Interviewer: What is the target?

Designer: A protein of the glyoxalase, bleomycin resistance and dioxygenase family, or possibly one domain of it. The site combines an acidic loop, short stretches of strand, and helical turns bearing hydrophobic and charged side chains.

Interviewer: The target sequence is MIKGIFETHLNVTNLERSHHFYEKIVGLPHAYGQKERGNSFYWIGGAGNAMLGLWEKEPEQVQRQHFAFHVSLEDMKHAVTYLEDKGITTHNFLDDDIGELYVFGWMPAVSVYFTDPDGHSLEFISMLPDEAKPEMGMVPWSTWEKLHGRA

The starting minibinder is GEPRRWFSFQLRAPADGASEAEAEALEARLDAAVERFLERLSTEEGPVRYEFVVTFHPRGRRITLLLVVPVPIPESVIERRLAELREVAERVVQ

Structure prediction before any mutation:
């Protein structure tokens, strides 16, 4: 009986660079590493819950991947500022210029996107405490909050 | 029960350098114009009470307008109402 995804792996071109990114910028605690084998592993959601594995490879062995980290709604409120203060460019789902994040009304959830040093697509996502509205599709977060009397 | 229906669209706001006060004033004018339009519809179509939300996105100079339809109505009527609402809103922002 499956409880969730425990582990995923990423191929990276520079293990030291990616170690700094995932440990210091994303904030994943380092769990284990074997420099001689070119690997490094990190806990996701606390020790024993889930794991990210990095494997150092040649550039032609690195295929762009995408995945999302669950974050609390409180942390999501500060996520853009946090990432940008660390020099990470962020994008909303449509990669447009409105200057805020979109809500997926059918979940419902709000997301922010960014990239790692090798171009892997990363996402922070947080569930919203409201009833899903599938027919709404996507709206800016401020619009969603105003609809729900929180703006 | 039948869920509420929500419809949204975005407009570009004027390109001038809007302060926070100017953005709020534009939003208020949009609210008033949309409210008047919806009141006319209610008079013509009976007691259906539409609701709406307007938000201004100053960095992108965009406005989101969300229409809330509380009861089932035919899709063709919804499409016509959204087109009319867009025209009303565009007159305010131009």
């Amino acid at each position: 009986m499956i409880k969730g995804i425990f582990e995923t792996h990423l191929n990276v071109t520079n293990l030291e660079r990616s170690h700094h990114f995932y440990e210091k910028i994303v904030g994943l605690p380092h769990a284990y590493g074997q420099k001689e084998r070119g690997n490094s592993f990190y806990w996701i959601g606390g020790a024993g819950n889930a794991m990210l594995g990095l494997w150092e490879k040649e550039p032609e062995q690195v295929q762009r991947q995408h995945f999302a980290f669950h974050v609390s709604l409180e942390d999501m409120k500060h996520a853009v500022t946090y990432l940008e203060d660390k020099g990470i460019t962020t994008h909303n789902f449509l990669d447009d210029d409105i200057g805020e994040l979109y809500v997926f009304g059918w979940m419902p959830a709000v997301s922010v996107y960014f990239t790692d040093p090798d171009g892997h697509s990363l996402e922070f996502i947080s569930m919203l405490p409201d009833e899903a509205k599938p027919e709404m599709g996507m709206v800016p977060w401020s619009t969603w909050e105003k609809l729900h009397g929180r703006a | 029960g039948e869920p509420r229906r929500w419809f949204s669209f975005q407009l570009r706001a004027p390109a001038d350098g809007a302060s926070e006060a100017e953005a709020e004033a534009l939003e208020a004018r949009l609210d008033a114009a949309v409210e008047r339009f919806l009141e006319r519809l209610s008079t013509e179509e009976g007691p259906v009470r539409y609701e709406f939300v307007v938000t201004f996105h100053p960095r992108g100079r965009r406005i989101t307008l969300l229409l809330v339809v509380p009861v089932p109505i035919p899709e063709s009527v919804i499409e016509r109402r959204l087109a009319e609402l867009r025209e009303v809103a565009e007159r305010v922002v131009q």

How should I read the results?

Designer: Every structure and binding outcome here comes from a model; none is measured. Swapped residues are always the binder's, and the partners they touch are the target's.

Interviewer: Trial 1 swaps Leu26 to Ala, Glu51 to Arg, Val69 to Ile and Ile78 to Leu, none in steady contact with the target. Would I regret ordering it?

Designer: Probably; predicted binding gets far worse, with no reliable pose. Contacts don't explain it, though the swaps might disturb the binder's own fold.

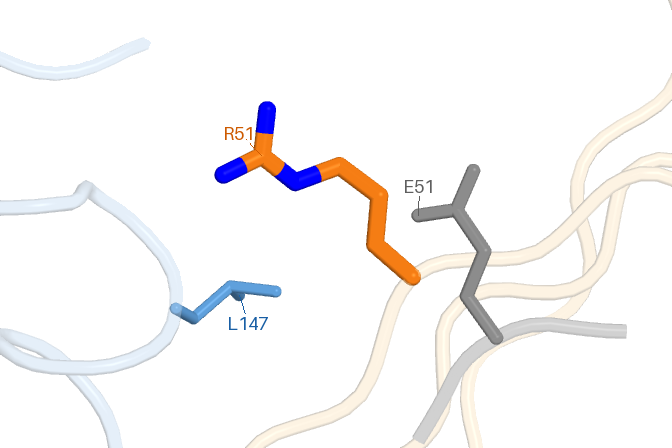
Glu51 to Arg near target Leu147, overlaid on the earlier pose, with the old side chain gray, the new orange and target residues blue. The close-ups each come from a single predicted structure, whose polar contacts are dashed; the text goes by what most predictions agree on, which may be fewer bonds.

Interviewer: Trial 2 changes Arg4 to Phe and Leu66 to Gln. Arg4 grazes Glu135, while Leu66, on the third strand, rests against Met136, Thr143 and Leu147. Is predicted binding up, down or flat?

Designer: Sharply down, and the model cannot place the binder. A polar amide probably suits that greasy patch poorly, though Phe4 may contribute.

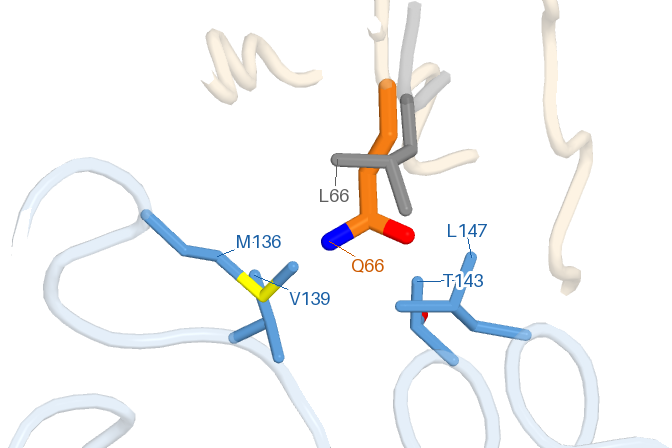
Leu66 to Gln, overlaid on the earlier pose, beside target Met136, Val139, Thr143 and Leu147.

Interviewer: Trial 3 swaps Leu11 to Phe and Glu24 to Ala, neither a steady contact. Does that compromise predicted binding relative to the running best?

Designer: No, it roughly matches it. Neither new residue engages the target, which may be why. Binder Trp6 gains contact with Glu135, while binder Arg5 loses its salt bridge there. The starting design stays.

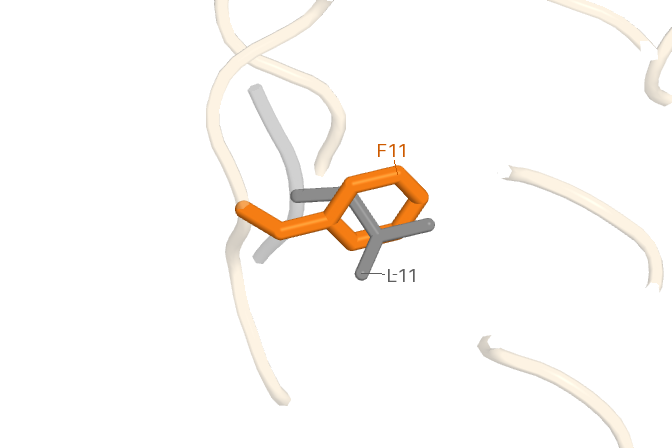
Leu11 to Phe, with no target residue close enough to draw.

Interviewer: Trial 4 takes Arg5 to Glu, Glu27 to Tyr, Val53 to Leu and Leu66 to Phe. Arg5 pairs with Glu135, Glu27 with Lys146, Val53 leans on Lys146 and Leu147, and Leu66 covers the hydrophobic patch. Keep or toss?

Designer: Toss; predicted binding is much worse, with no dependable pose. Two salt bridges become impossible and two packed side chains grow, so several causes are plausible.

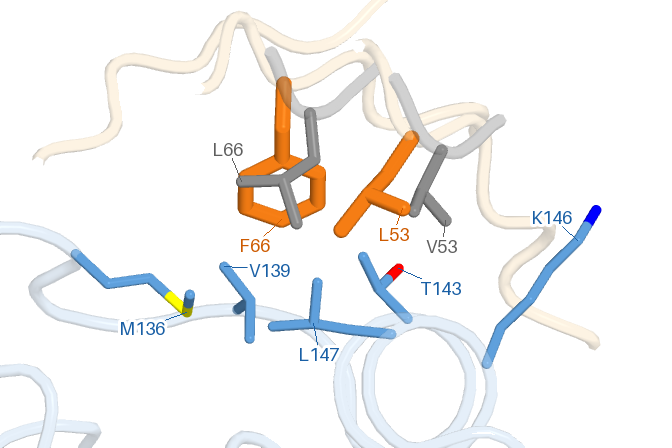
Leu66 to Phe and Val53 to Leu, overlaid on the earlier pose, near target Met136, Thr143, Lys146 and Leu147.

Interviewer: Trial 5 swaps Val54 to Ala and Arg62 to Asn. Val54's backbone hydrogen-bonds to Lys146; Arg62 pairs with Asp97 and lies against Ile98. What's the predicted effect on binding?

Designer: Negative, strongly, leaving the pose uncertain. Asn lacks the charge and reach for the acidic loop. Ala can still make a backbone bond, but may weaken the strand.

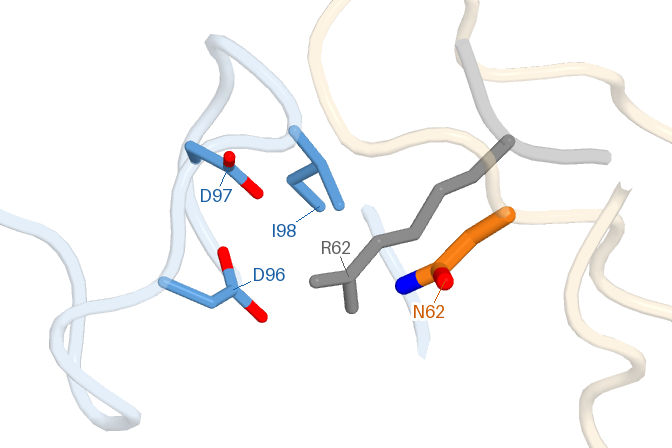
Arg62 to Asn beside target Asp96, Asp97 and Ile98.

Interviewer: Trial 6 changes Thr55 to Leu and Arg62 to Trp. Besides Arg62's salt bridge, that involves Thr55's hydrogen bond to Thr143 and its contact with Lys146. Does the modelled complex tighten or loosen?

Designer: It loosens greatly, and no clear pose emerges. Both swaps trade polar pairing for bulk, which probably cannot substitute here.

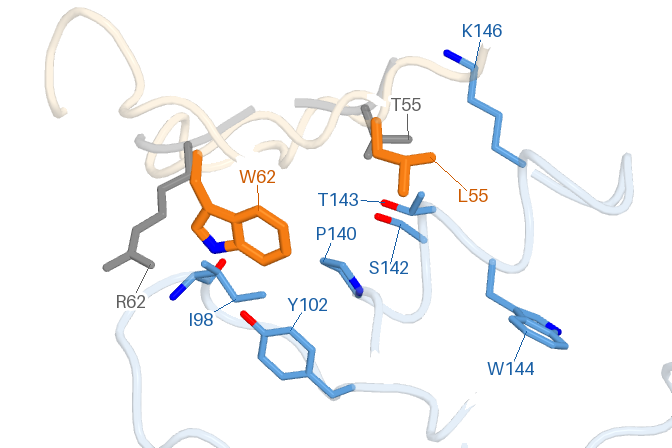
Thr55 to Leu and Arg62 to Trp, overlaid on the earlier pose, near target Ile98, Pro140, Thr143 and Lys146.

Interviewer: Trial 7 has Arg5 to Ala, Ser8 to Leu, Thr55 to Ser and Val93 to Ile. Arg5 binds Glu135, Ser8 skims Met138 and Val139, Thr55 bonds to Thr143, and Val93 has no steady partner. Would I regret this order?

Designer: Probably; predicted binding falls a long way, without a trustworthy pose. Ser keeps the hydroxyl but loses a methyl that may matter for packing. Leu8 could also crowd the interface.

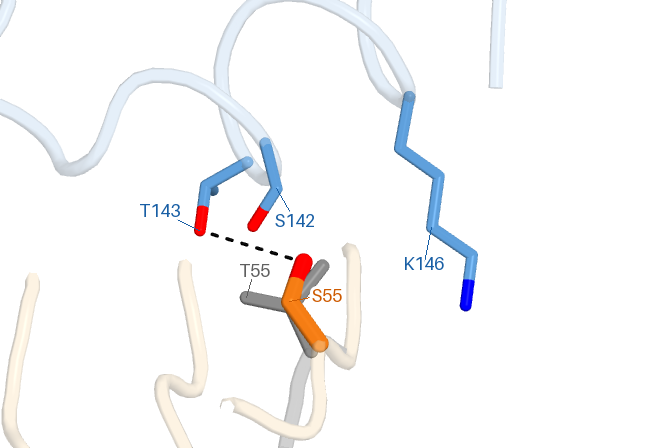
Thr55 to Ser beside target Ser142, Thr143 and Lys146.

Interviewer: Trial 8 swaps Arg5 to Val, Val53 to Ala, Arg62 to Lys and Leu66 to Arg. That covers the salt bridges to Glu135 and Asp97, and two contacts with Leu147. Up, down or flat?

Designer: Far down in the prediction, with the pose unresolved. Burying Arg66's charge is a likely cost, so this says little about Lys62 alone.

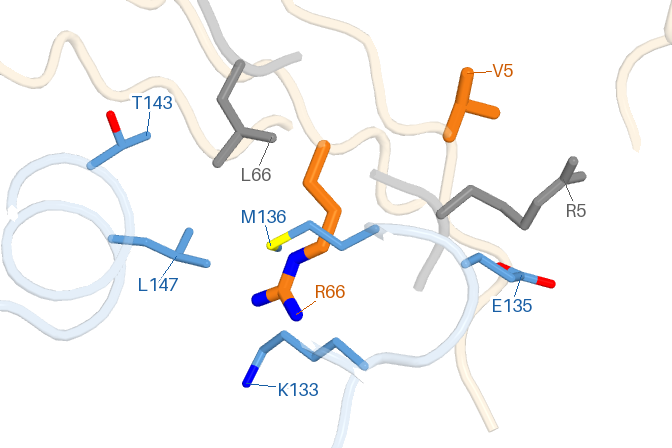
Leu66 to Arg and Arg5 to Val, overlaid on the earlier pose, near target Glu135, Met136 and Leu147.

Interviewer: Trial 9 takes Ser8 to Thr, Gln10 to Tyr, His57 to Val and Leu66 to Tyr. Ser8 skims the target, Gln10 hydrogen-bonds to Tyr102, His57 bonds to Glu100 and touches Pro140, and Leu66 covers its patch. Is predicted binding compromised?

Designer: Yes, severely; no convincing pose remains. Val cannot make His57's hydrogen bond. Leu66 has also fared badly as polar, charged and aromatic residues, suggesting a snug aliphatic fit, though it never changes alone.

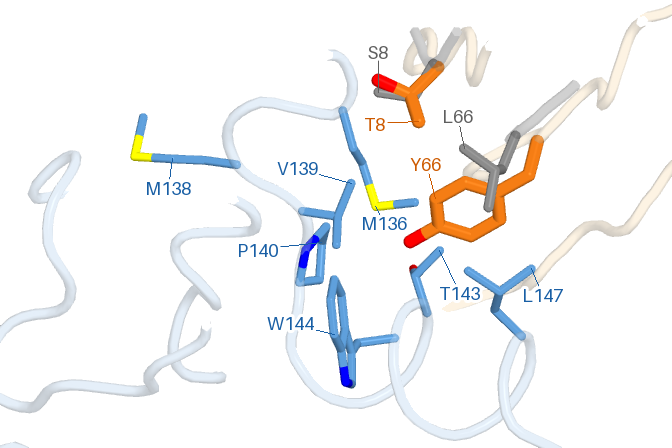
Leu66 to Tyr and Ser8 to Thr, overlaid on the earlier pose, near target Met136, Met138, Val139 and Leu147.

Interviewer: Trial 10 swaps Trp6 to Asp and Gly60 to Lys. On the first strand, Trp6 lies against Lys133, Met136 and Leu147; in a loop, Gly60 bonds backbone to backbone with Asp97. Keep or toss?

Designer: Toss; predicted binding drops steeply and the placement is unreliable. Asp gives up a broad hydrophobic ring, and the loop may need glycine's flexibility.

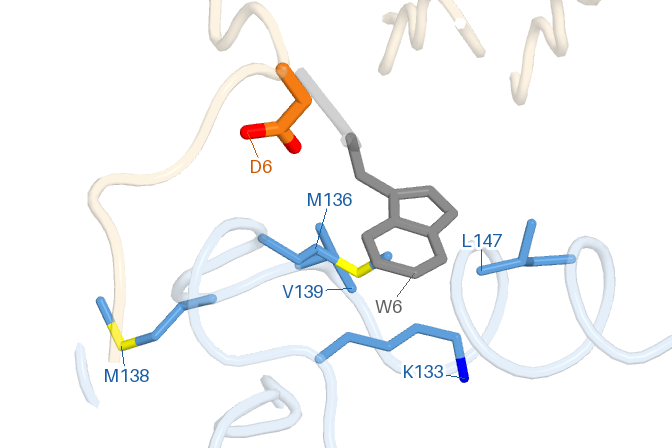
Trp6 to Asp, overlaid on the earlier pose, near target Lys133, Met136 and Leu147.

Interviewer: Trial 11 changes Arg5 to Lys and His57 to Tyr, the partners of Glu135 and Glu100 respectively. The predicted effect?

Designer: Negative, heavily, with no settled pose. Lys keeps the charge, so I suspect Tyr, which may be too long to reproduce histidine's bond.

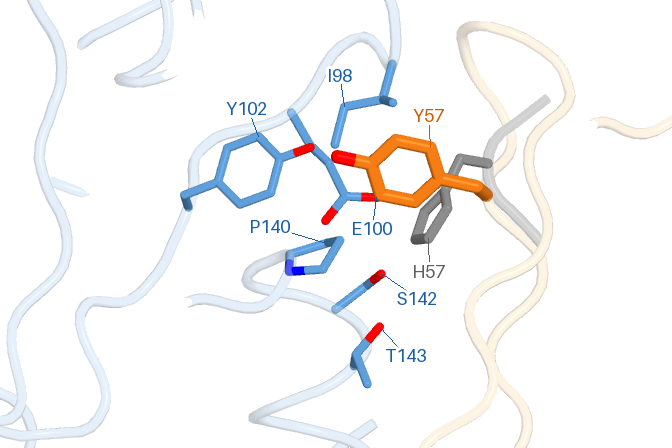
His57 to Tyr, overlaid on the earlier pose, near target Ile98, Glu100 and Pro140.

Interviewer: Trial 12 swaps Arg4 to Gly and Val54 to Pro. Arg4 brushes Glu135, and Val54's backbone bonds to Lys146. Does the modelled complex tighten or loosen?

Designer: It loosens drastically, and the pose is undetermined. Proline lacks a backbone NH and may distort the second strand, which carries several contacts.

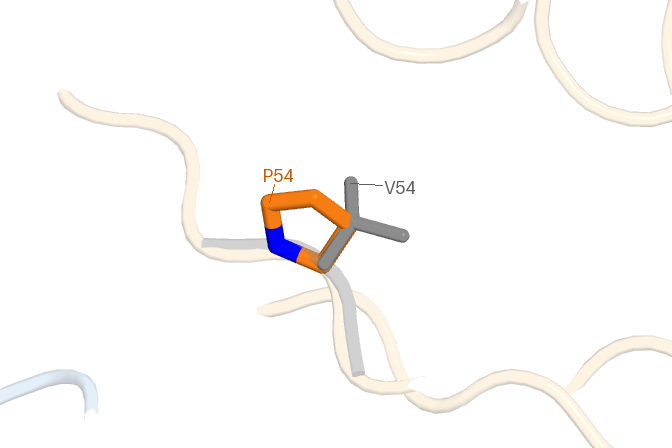
Val54 to Pro, with no target residue close enough to draw.

Interviewer: Trial 13 has Arg4 to Asp and Gly60 to Arg, changing the light touch on Glu135 and the residue bonded to Asp97's backbone. Would I regret it?

Designer: Probably; predicted binding is far poorer, with no credible pose. Arg looks suited to an acidic loop, but backbone shape may matter more at 60. Asp4 could also repel Glu135.

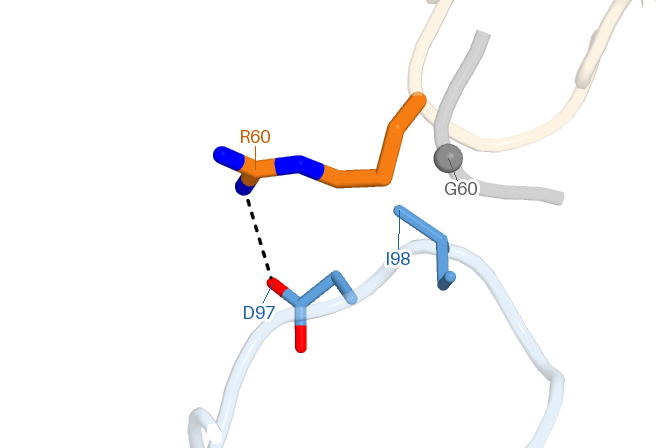
Gly60 to Arg beside target Asp97 and Ile98.

Interviewer: Trial 14 takes Trp6 to Tyr, Gln10 to Asn, Val54 to Arg and His57 to Tyr. Their partners include Met136, Tyr102, Lys146 and Glu100, respectively. Up, down or flat?

Designer: Well down, says the model, which finds no firm pose. Tyr57 recurs, but a smaller ring at 6, a shorter amide at 10 or a positive charge near Lys146 could each contribute.

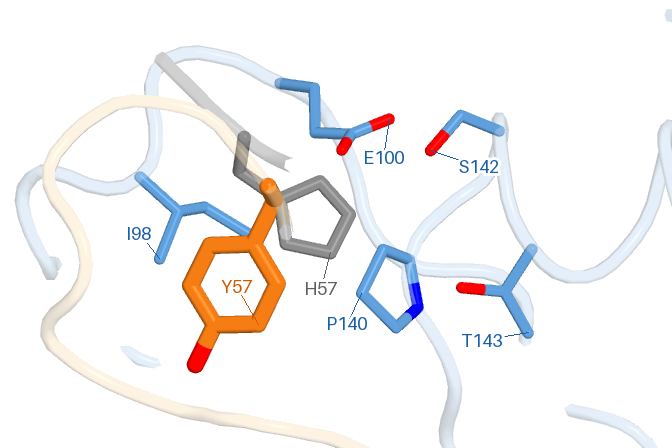
His57 to Tyr beside target Ile98, Glu100 and Pro140.

Interviewer: Trial 15 swaps Phe7 to His and Val68 to Ala. Phe7 has no steady contact, and Val68 just brushes Leu147. Does that compromise predicted binding?

Designer: No, it's an improvement, and becomes the running best. Neither new residue holds the target steadily, but other contacts shift. Binder Arg12 gains a salt bridge to Asp97, Gly60's backbone bond moves from Asp97 to Ile98, Trp6 trades Lys133 for Glu135, and Arg5 loses its salt bridge. The sheet may seat differently, though neither swap can be credited alone.

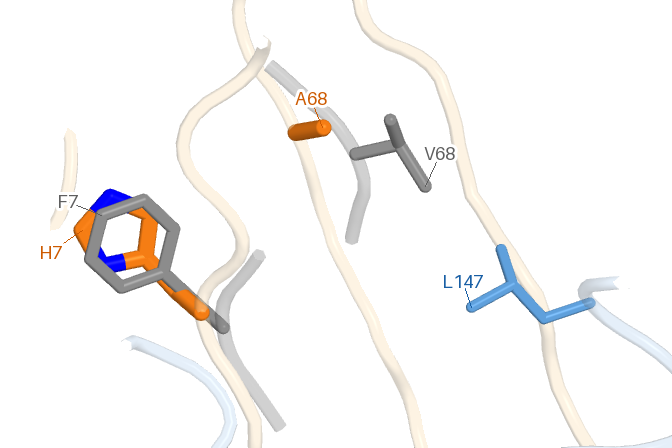
Val68 to Ala and Phe7 to His, with target Leu147.

Interviewer: On that design, trial 16 changes Ala15 to Val, Glu39 to Arg, Arg49 to Glu and Pro72 to Gln. Glu39 is in the first helix, the rest in loops, and none has a steady partner. Keep or toss?

Designer: Keep; predicted binding improves, making this the running best. The new residues make no steady target contacts either, so the interface offers no explanation.

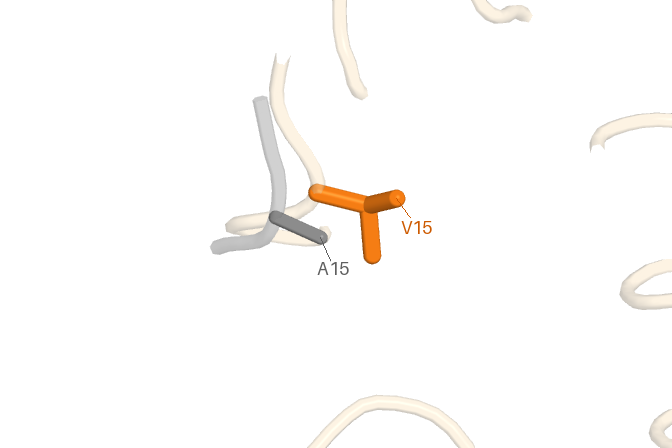
Ala15 to Val, with no target residue close enough to draw.

Interviewer: Trial 17 swaps Gly60 to Asp and Arg62 to Ala. Gly60 now bonds to Ile98's backbone, and Arg62 pairs with both Asp96 and Asp97. The predicted effect?

Designer: Negative, very, with no reliable placement. Removing a positive charge and adding a negative one probably suits the acidic loop badly. Gly60 has now fared poorly with either charge, consistent with a need for glycine itself.

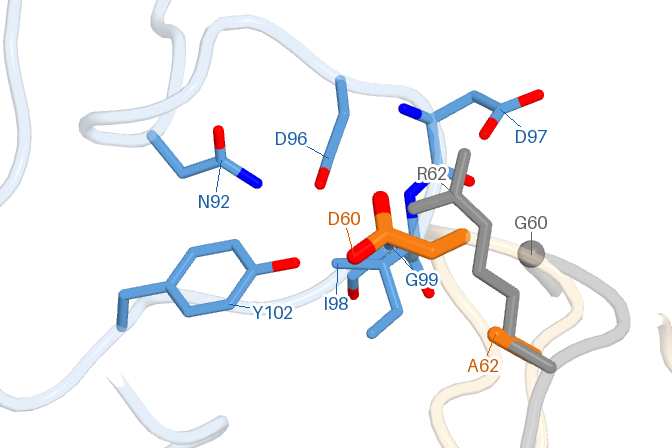
Arg62 to Ala and Gly60 to Asp, overlaid on the earlier pose, near target Asp96, Asp97 and Ile98.

Interviewer: Trial 18 takes Trp6 to Phe, Val53 to Ile, Val54 to Asp and Arg59 to Leu. Trp6 currently touches Lys133, Glu135, Met136 and Leu147, with a backbone bond to Glu135. Val53 and Val54 both meet Lys146, and Arg59 rests on Gly99. Does the modelled complex tighten or loosen?

Designer: It loosens greatly, leaving no clear pose. Phe covers less surface than Trp, and Asp, like Ala, Pro and Arg, favors strands less than Val. Either might contribute.

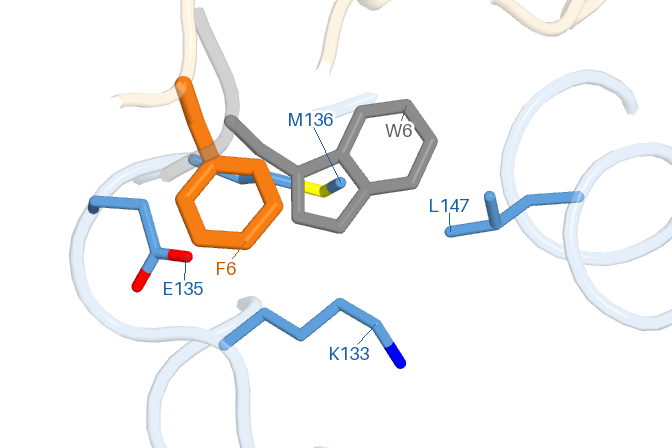
Trp6 to Phe, overlaid on the earlier pose, near target Lys133, Glu135, Met136 and Leu147.

Interviewer: Which design is best overall?

Designer: Trial 16's, carrying its four swaps plus Phe7 to His and Val68 to Ala. It has a confident modelled interface and is predicted to bind far better than the start.

Its sequence is GEPRRWHSFQLRAPVDGASEAEAEALEARLDAAVERFLRRLSTEEGPVEYEFVVTFHPRGRRITLLLAVPVQIPESVIERRLAELREVAERVVQ

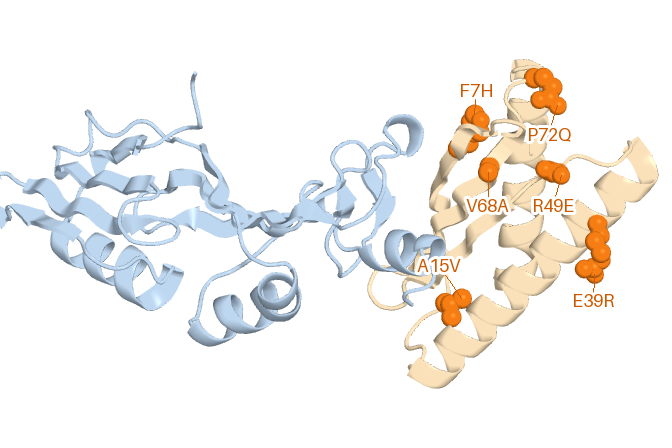
The final complex, target pale blue and binder pale orange, with side chains that differ from the start as orange spheres.

Interviewer: What does this target want from a binder?

Designer: The predictions favor a sheet presenting a large aromatic at Trp6 and aliphatic side chains at Val53 and Leu66 to the patch around target Met136 and Leu147. Small Thr55 and Thr64 meet target Thr143, while acidic Glu27 and Asp31, with Val54's backbone, hold target Lys146. Along the target's acidic loop, they favor His57 bonding to Glu100, Arg59 against Gly99, flexible Gly60 at Ile98, and positive Arg62 bridging Asp96 and Asp97.

They disfavor charge or extra bulk at binder position 66, smaller side chains at 6, strand-weakening residues at 54, and replacing His57, Gly60 or Arg62. Because swaps always come in groups, each preference is an inference. The predicted gains come from outside the main contacts, but so does trial 1's large loss, so those positions need care too.